Changing a minibinder against a RelE/ParE family toxin

The target is a type II toxin-antitoxin system RelE/ParE family toxin from Flavobacteriaceae.

Target sequence: MGFKVLMLREAVVELHVAECYFASKNLSREFLNDFARQLQFLKTTPYSFQVRYRGIRTLNFEQFNYSIHYKVDEEEVVIYRILNQRQNF

Starting minibinder: MSEEFERKLKEKLKKVYKELEGKSVDEVEEIAKEAVKEIIKELGLEKEYDPNNVQVFLLEVENEPILVVKIDEDVKMLNVLEEIRKELNQ

Here is the predicted structure of the unmutated complex.
Amino acid sequence: MGFKVLMLREAVVELHVAECYFASKNLSREFLNDFARQLQFLKTTPYSFQVRYRGIRTLNFEQFNYSIHYKVDEEEVVIYRILNQRQNF
Amino acid sequence: MSEEFERKLKEKLKKVYKELEGKSVDEVEEIAKEAVKEIIKELGLEKEYDPNNVQVFLLEVENEPILVVKIDEDVKMLNVLEEIRKELNQ
């Protein structure tokens, strides 16, 4: 039994932009693999990561300076943003 | 993953699309996982991909299903189910 994962279009665009950036460095495969590892956690243990602001939780990529911003509502996870950590000031 | 791999996955999922309608996320992921394992065997790729390491995640983006397929460190995002749905809803 796992959580349903929804992803806002804005977050999909952000993931794609990051993927393209890392493709120019021959790292897009590793970037997407990191994303997939984070999806595993979101699907199975989404409450394991602390609420950071306004009810939004953040989950950091393991090997890239990016974070997934998401909320959990019952059995659904909604990914709002995928941001480079420097974009938070 | 090759374009041939992706094409075979789309073909397999089209064949069972009616079974996918109304199924839970976990059921769709399991059906897709088994399809990926079959393609690994059909293409003779067991030396390159361990079928036991296949993971599939279903995402929903604006009511569009996207499959994230991971085998070891190979990952591909596929919008297969949207194409099947569009063919049948039109």
């Amino acid at each position: 039994m796992g959580f349903k994962v929804l992803m806002l279009r804005e977050a999909v665009v952000e993931l794609h932009v990051a993927e393209c950036y890392f493709a120019s460095k021959n790292l897009s495969r590793e970037f997407l693999n990191d994303f997939a590892r984070q999806l595993q956690f979101l699907k199975t243990t989404p409450y394991s990561f602390q609420v950071r602001y306004r009810g939004i939780r953040t989950l950091n990529f393991e090997q890239f300076n990016y974070s997934i911003h998401y909320k959990v509502d019952e059995e659904e996870v909604v990914i709002y943003r995928i941001l480079n950590q420097r974009q938070n000031f | 993953m090759s374009e041939e791999f992706e094409r075979k996955l789309k073909e397999k999922l089209k064949k069972v699309y009616k079974e996918l309608e109304g199924k839970s996320v976990d059921e769709v992921e399991e059906i897709a996982k088994e399809a990926v394992k079959e393609i690994i065997k059909e293409l003779g790729l067991e030396k390159e991909y361990d079928p036991n390491n296949v993971q599939v995640f279903l995402l929903e983006v604006e009511n569009e299903p996207i499959l994230v397929v991971k085998i070891d460190e190979d990952v591909k995002m596929l919008n297969v189910l949207e194409e099947i749905r569009k063919e049948l809803n039109q």

Every structure here is computed, and every effect on binding is judged from those models rather than measured.

The first step puts glutamine in place of the binder's Glu29 and leucine in place of its Lys70. The predicted verdict is a badly impaired binder. Glu29 forms a salt bridge with the target's Lys43, and Lys70 hydrogen bonds to the target's Asn33. Neither new side chain can fully reproduce its predecessor's interaction, but the variant cannot be placed reliably, so the cause is uncertain.

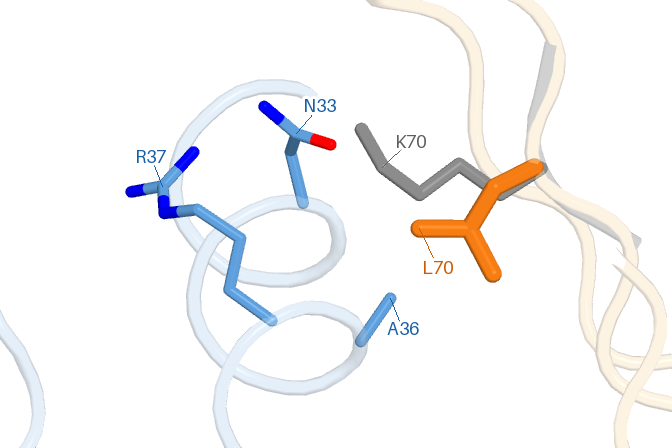
Leucine in place of Lys70, overlaid on the earlier pose, with the old side chain gray, the new one orange and target Asn33, Ala36 and Arg37 blue. Each close-up shows one of several predicted models, with close polar atoms joined by dashes; some don't hold up in repeat predictions, and the text doesn't count them.

Leucine in place of Glu60, isoleucine in place of Glu62 and histidine in place of Glu73 make the binder far inferior, by prediction, to the best design so far. No dependable complex emerges. The replacements remove the acids that pair with the target's Lys4 and Arg9, which may contribute.

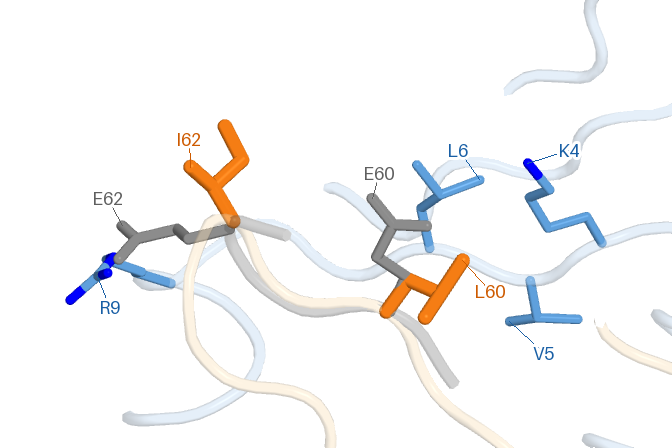
Leucine at 60 and isoleucine at 62, with target Lys4, Val5, Leu6 and Arg9.

With alanine in place of Gln55, asparagine in place of Leu58 and glutamate in place of Asp74, predicted affinity falls. Glu74 keeps the salt bridge to the target's Arg29, and position 58 still only grazes the target's Val5. Alanine cannot make the hydrogen bond to the target's Gln40, a plausible cost, though the binder's Asp26 and Glu73 also lose hydrogen bonds.

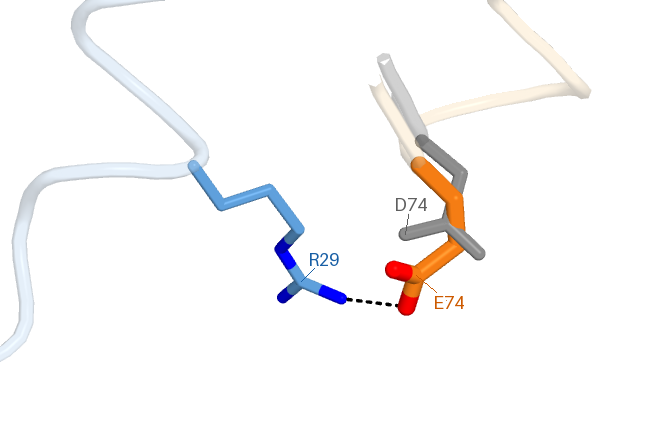
Glutamate in place of Asp74, with target Arg29.

For the binder carrying tyrosine in place of Phe57, isoleucine in place of Glu62 and alanine in place of Val75, modelled association is less favorable. Tyr57 keeps the ring against the target's Leu39 and Gln40 and reaches Lys43. Ile62 loses touch with the target's Arg9, while Ala75 still meets its Leu32 and Asn33, but with less nonpolar surface to offer. Either of these last changes could matter.

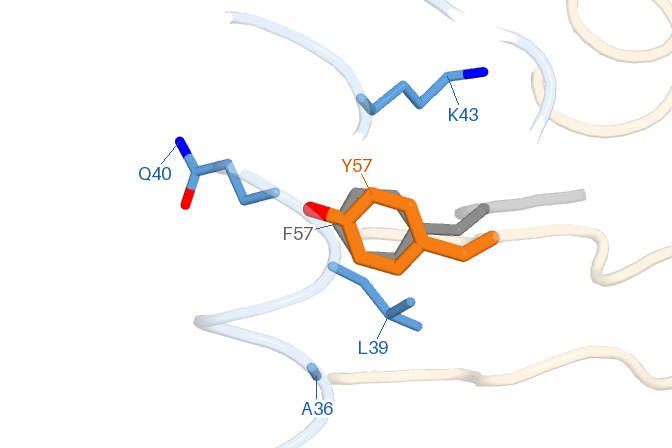
Tyrosine in place of Phe57, with target Ala36, Leu39, Gln40 and Lys43.

Next come tryptophan in place of Glu29, glutamate in place of Val61 and glutamine in place of Glu62. The computed result is a much poorer binder, with no trustworthy placement. The acids facing the target's Lys43 and Arg9 are gone, and a charge replaces the valine resting against its Val12, probably a poor match for that nonpolar neighbor.

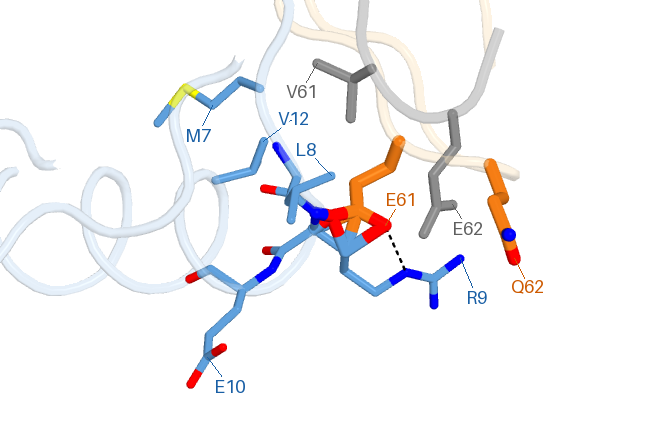
Glutamate at 61 and glutamine at 62, with target Met7, Arg9 and Val12.

Asparagine in place of Glu60 and alanine in place of Val68 are expected to bind less well than the best design so far. Asn60 keeps the backbone hydrogen bonds to the target's Val5 and Met7 but loses the salt bridge to Lys4. Ala68 hardly reaches the target's Leu39, and the binder's Met77 leaves the target's Leu15. Backbone pairing alone seems unable to make up for such losses.

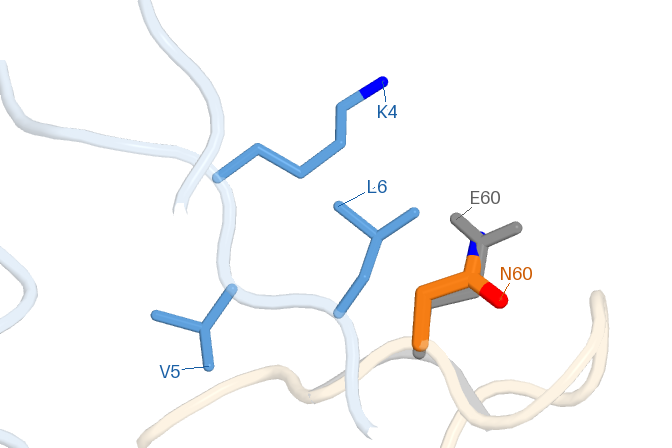
Asparagine in place of Glu60, with target Lys4, Val5 and Leu6.

With tryptophan in place of Val25 and phenylalanine in place of Val61, computed affinity declines. Both rings keep the old partners, the target's Lys4 and Val12, and Phe61 adds Arg9. However, the binder's Glu62 no longer lies against Arg9, and its Glu73 loses a backbone hydrogen bond to the target's Arg29. The extra bulk may disturb the fit.

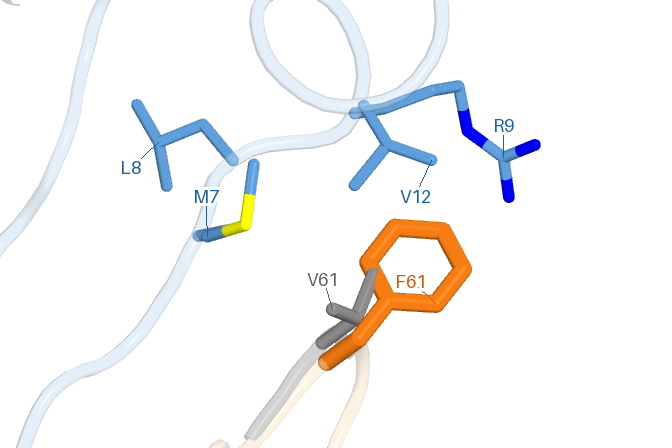
Phenylalanine in place of Val61, with target Met7, Leu8, Arg9 and Val12.

With arginine in place of Glu29 and leucine in place of both Phe57 and Glu73, association is strongly disfavored in the prediction. The model finds no convincing arrangement. In the earlier geometry, Arg29 of the binder would face the like-charged Lys43 of the target, and Leu39 of the target would lose its aromatic cover.

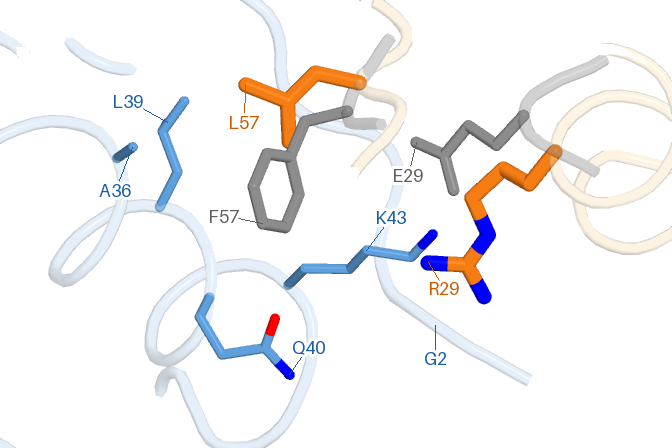
Leucine at 57 and arginine at 29, overlaid on the earlier pose, with target Leu39, Gln40 and Lys43.

The next step has aspartate in place of Val25, tryptophan in place of Asp26 and valine in place of Leu59. The predicted verdict is a roughly equivalent binder. Asp25 gains a salt bridge to the target's Lys4, while Trp26 stays against its Met1 but gives up the bonds to Gly2 and Lys43. Val59 keeps the target's Val5 and Leu39 and adds Met7. Gains and losses may cancel, and the starting design stays.

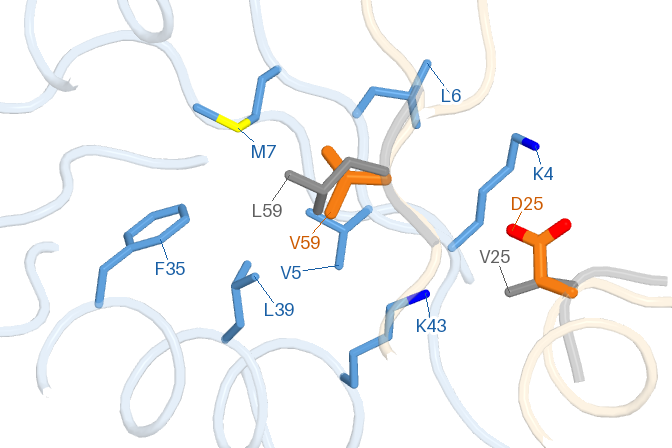
Valine at 59 and aspartate at 25, with target Lys4, Val5, Met7 and Leu39.

Phenylalanine in place of Glu60 and tyrosine in place of Lys70 leave predicted binding far below that of the best design so far, without a credible complex. Rings replace flexible, charged side chains that bond to the target's Lys4 and Asn33, so lost polar pairing and crowding are both possible causes.

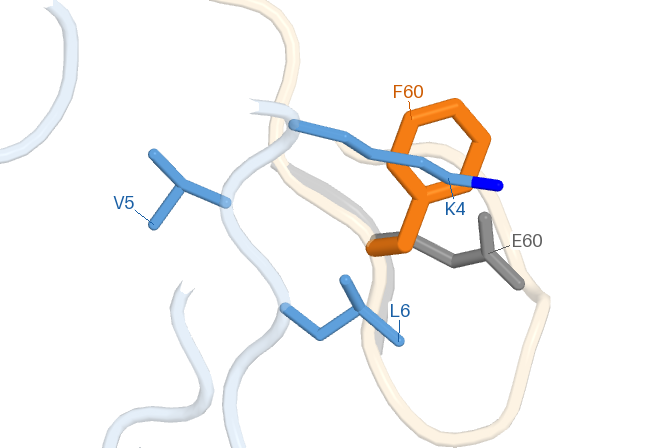
Phenylalanine in place of Glu60, with target Lys4, Val5 and Leu6.

With serine in place of each of Val25, Ala32 and Glu62, predicted affinity rises. Ser25 stays against the target's Lys4 and adds a hydrogen bond to Lys43. Ser62 trades the salt bridge with the target's Arg9 for a hydrogen bond, so an acid appears unnecessary there. Ser32 has no lasting target contact, and the binder's Leu59 now reaches the target's Phe35. The credit cannot be divided, and all three serines carry forward.

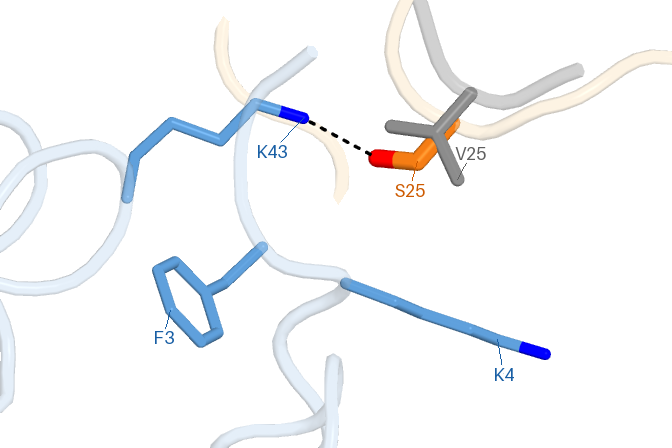
Serine in place of Val25, with target Phe3, Lys4 and Lys43.

For the binder with lysine in place of Phe57 and asparagine in place of Leu59, modelled association is far less favorable, and no reliable placement appears. The original pair covers the target's Val5, Phe35 and Leu39. Burying polar groups against that greasy patch would likely cost them their water without offering new partners.

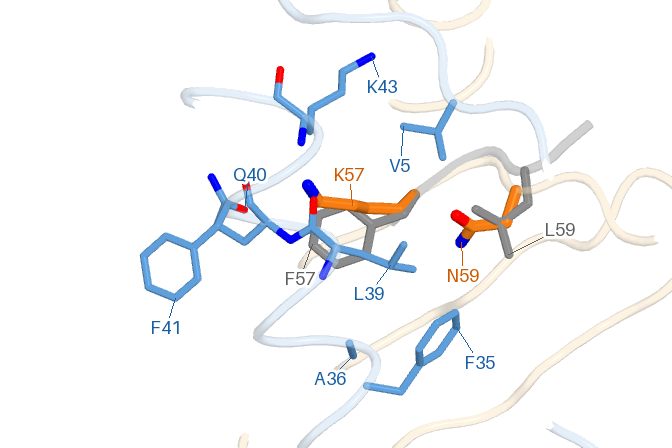
Asparagine at 59 and lysine at 57, overlaid on the earlier pose, with target Val5, Phe35 and Leu39.

Then come arginine in place of Glu6 and arginine in place of Lys70. The computed verdict is an improved binder, and both carry forward. Position 6 has no regular target contact before or after. Arg70 keeps the hydrogen bond to the target's Asn33, but also sits near the like-charged Arg37. These contacts do not explain the gain.

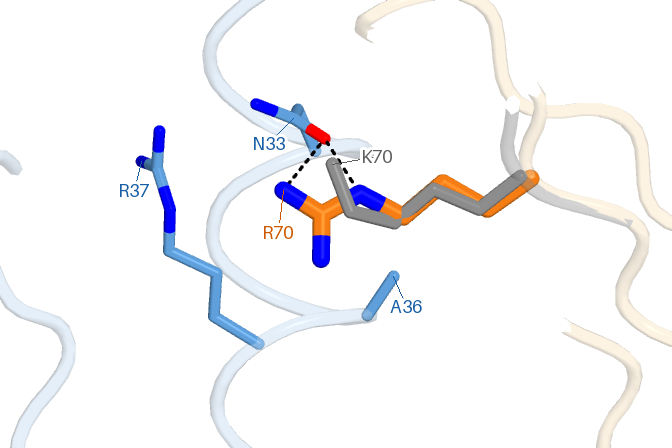
Arginine in place of Lys70, with target Asn33, Ala36 and Arg37.

Proline in place of Ser25, leucine in place of Glu73 and aspartate in place of Leu78 are predicted to leave the binder far inferior to the best design so far. Pro25 loses the hydrogen bond to the target's Lys43. Leu73 rests against the target's Arg29 and Asn33 but loses the backbone hydrogen bond to Arg29. Asp78 makes no consistent target contact, though a charge there could unsettle the binder's own strand.

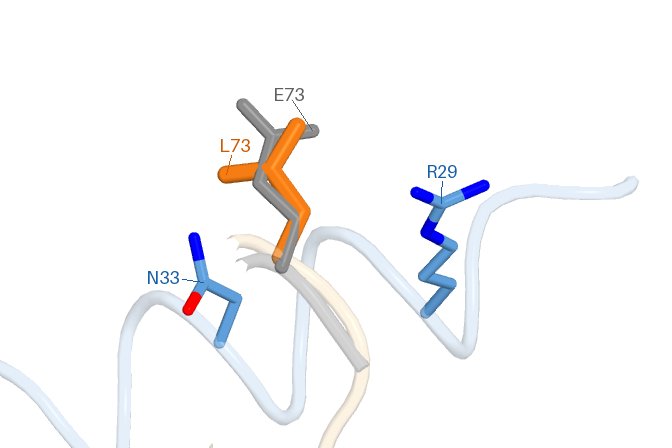
Leucine in place of Glu73, with target Arg29 and Asn33.

With valine in place of Ser25, glycine in place of Glu73 and isoleucine in place of Val75, expected affinity drops sharply. Val25 cannot hydrogen bond to the target's Lys43. Gly73 bonds through the backbone to the target's Asn33 instead of Arg29, and Ile75 touches only its Leu32. The binder's Gln55, Phe57 and Val68 also lose contacts, suggesting a shift along the target's helix.

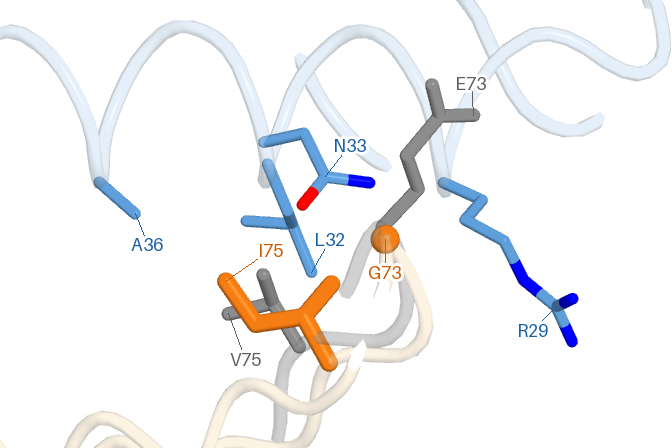
Isoleucine at 75 and glycine at 73, with target Arg29, Leu32 and Asn33.

For the binder with methionine in place of Phe57 and isoleucine in place of Val61, predicted association is much weaker. Met57 keeps the target's Ala36, Leu39 and Gln40 and reaches Lys43, while Ile61 keeps Val12 but loses Arg9. The binder's Ser25 and Asp26 both lose their bonds to Lys43. Side-chain shape seems to matter here, beyond being nonpolar.

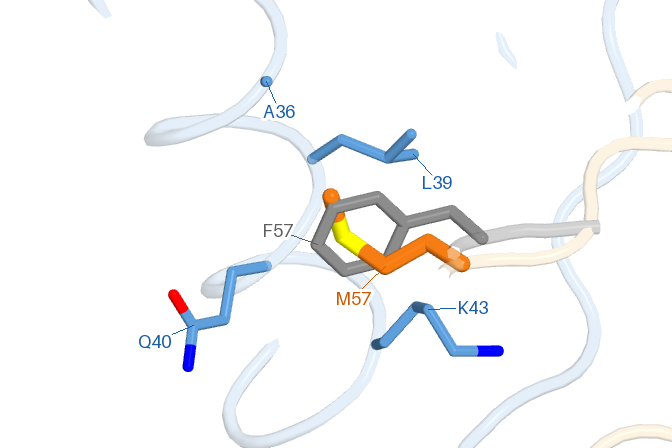
Methionine in place of Phe57, with target Ala36, Leu39, Gln40 and Lys43.

The best design overall carries Arg6, Ser25, Ser32, Ser62 and Arg70. It is predicted to bind far better than the start, with a confidently modelled interface.

Final sequence: MSEEFRRKLKEKLKKVYKELEGKSSDEVEEISKEAVKEIIKELGLEKEYDPNNVQVFLLEVSNEPILVVRIDEDVKMLNVLEEIRKELNQ

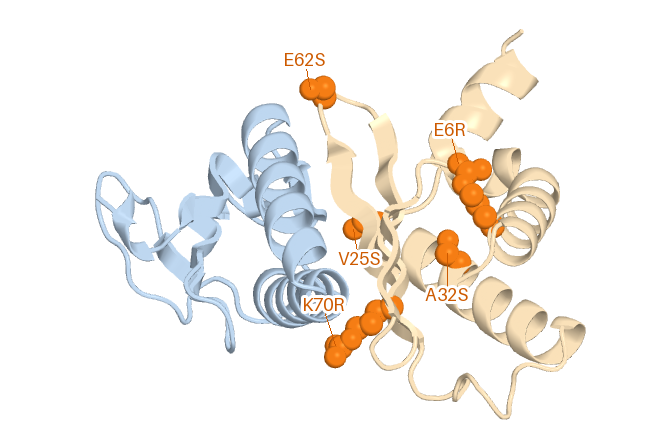
The final complex, with the target pale blue, the binder pale orange and side chains that differ from the start as orange spheres.

The predictions favor a binder that pairs its strand with the backbone of the target's Val5 and Met7, using Glu60, whose acid also meets Lys4. They favor a close nonpolar fit beside it: binder Phe57, Leu59 and Val68 around target Leu39, Val61 against target Val12, Val75 against target Leu32 and Met77 against target Leu15. Valine may also serve at 59.

Around that core, the models favor a small hydrogen-bonding residue at 25 and acids at 26 and 29 for the target's Lys43, although the acid at 26 can be lost alongside other changes. They retain Gln55 for the target's Gln40, a long basic side chain at 70 for its Asn33, and Glu73 by its Arg29. Serine is acceptable at 62, though it makes no lasting contact in the final model.

Since replacements always come in groups, the warnings are inferences. The predictions argue against polar side chains in the nonpolar patch, larger residues at 61, nonpolar ones at 60 or 70, and giving up the binder's Glu29, Phe57 or Glu73.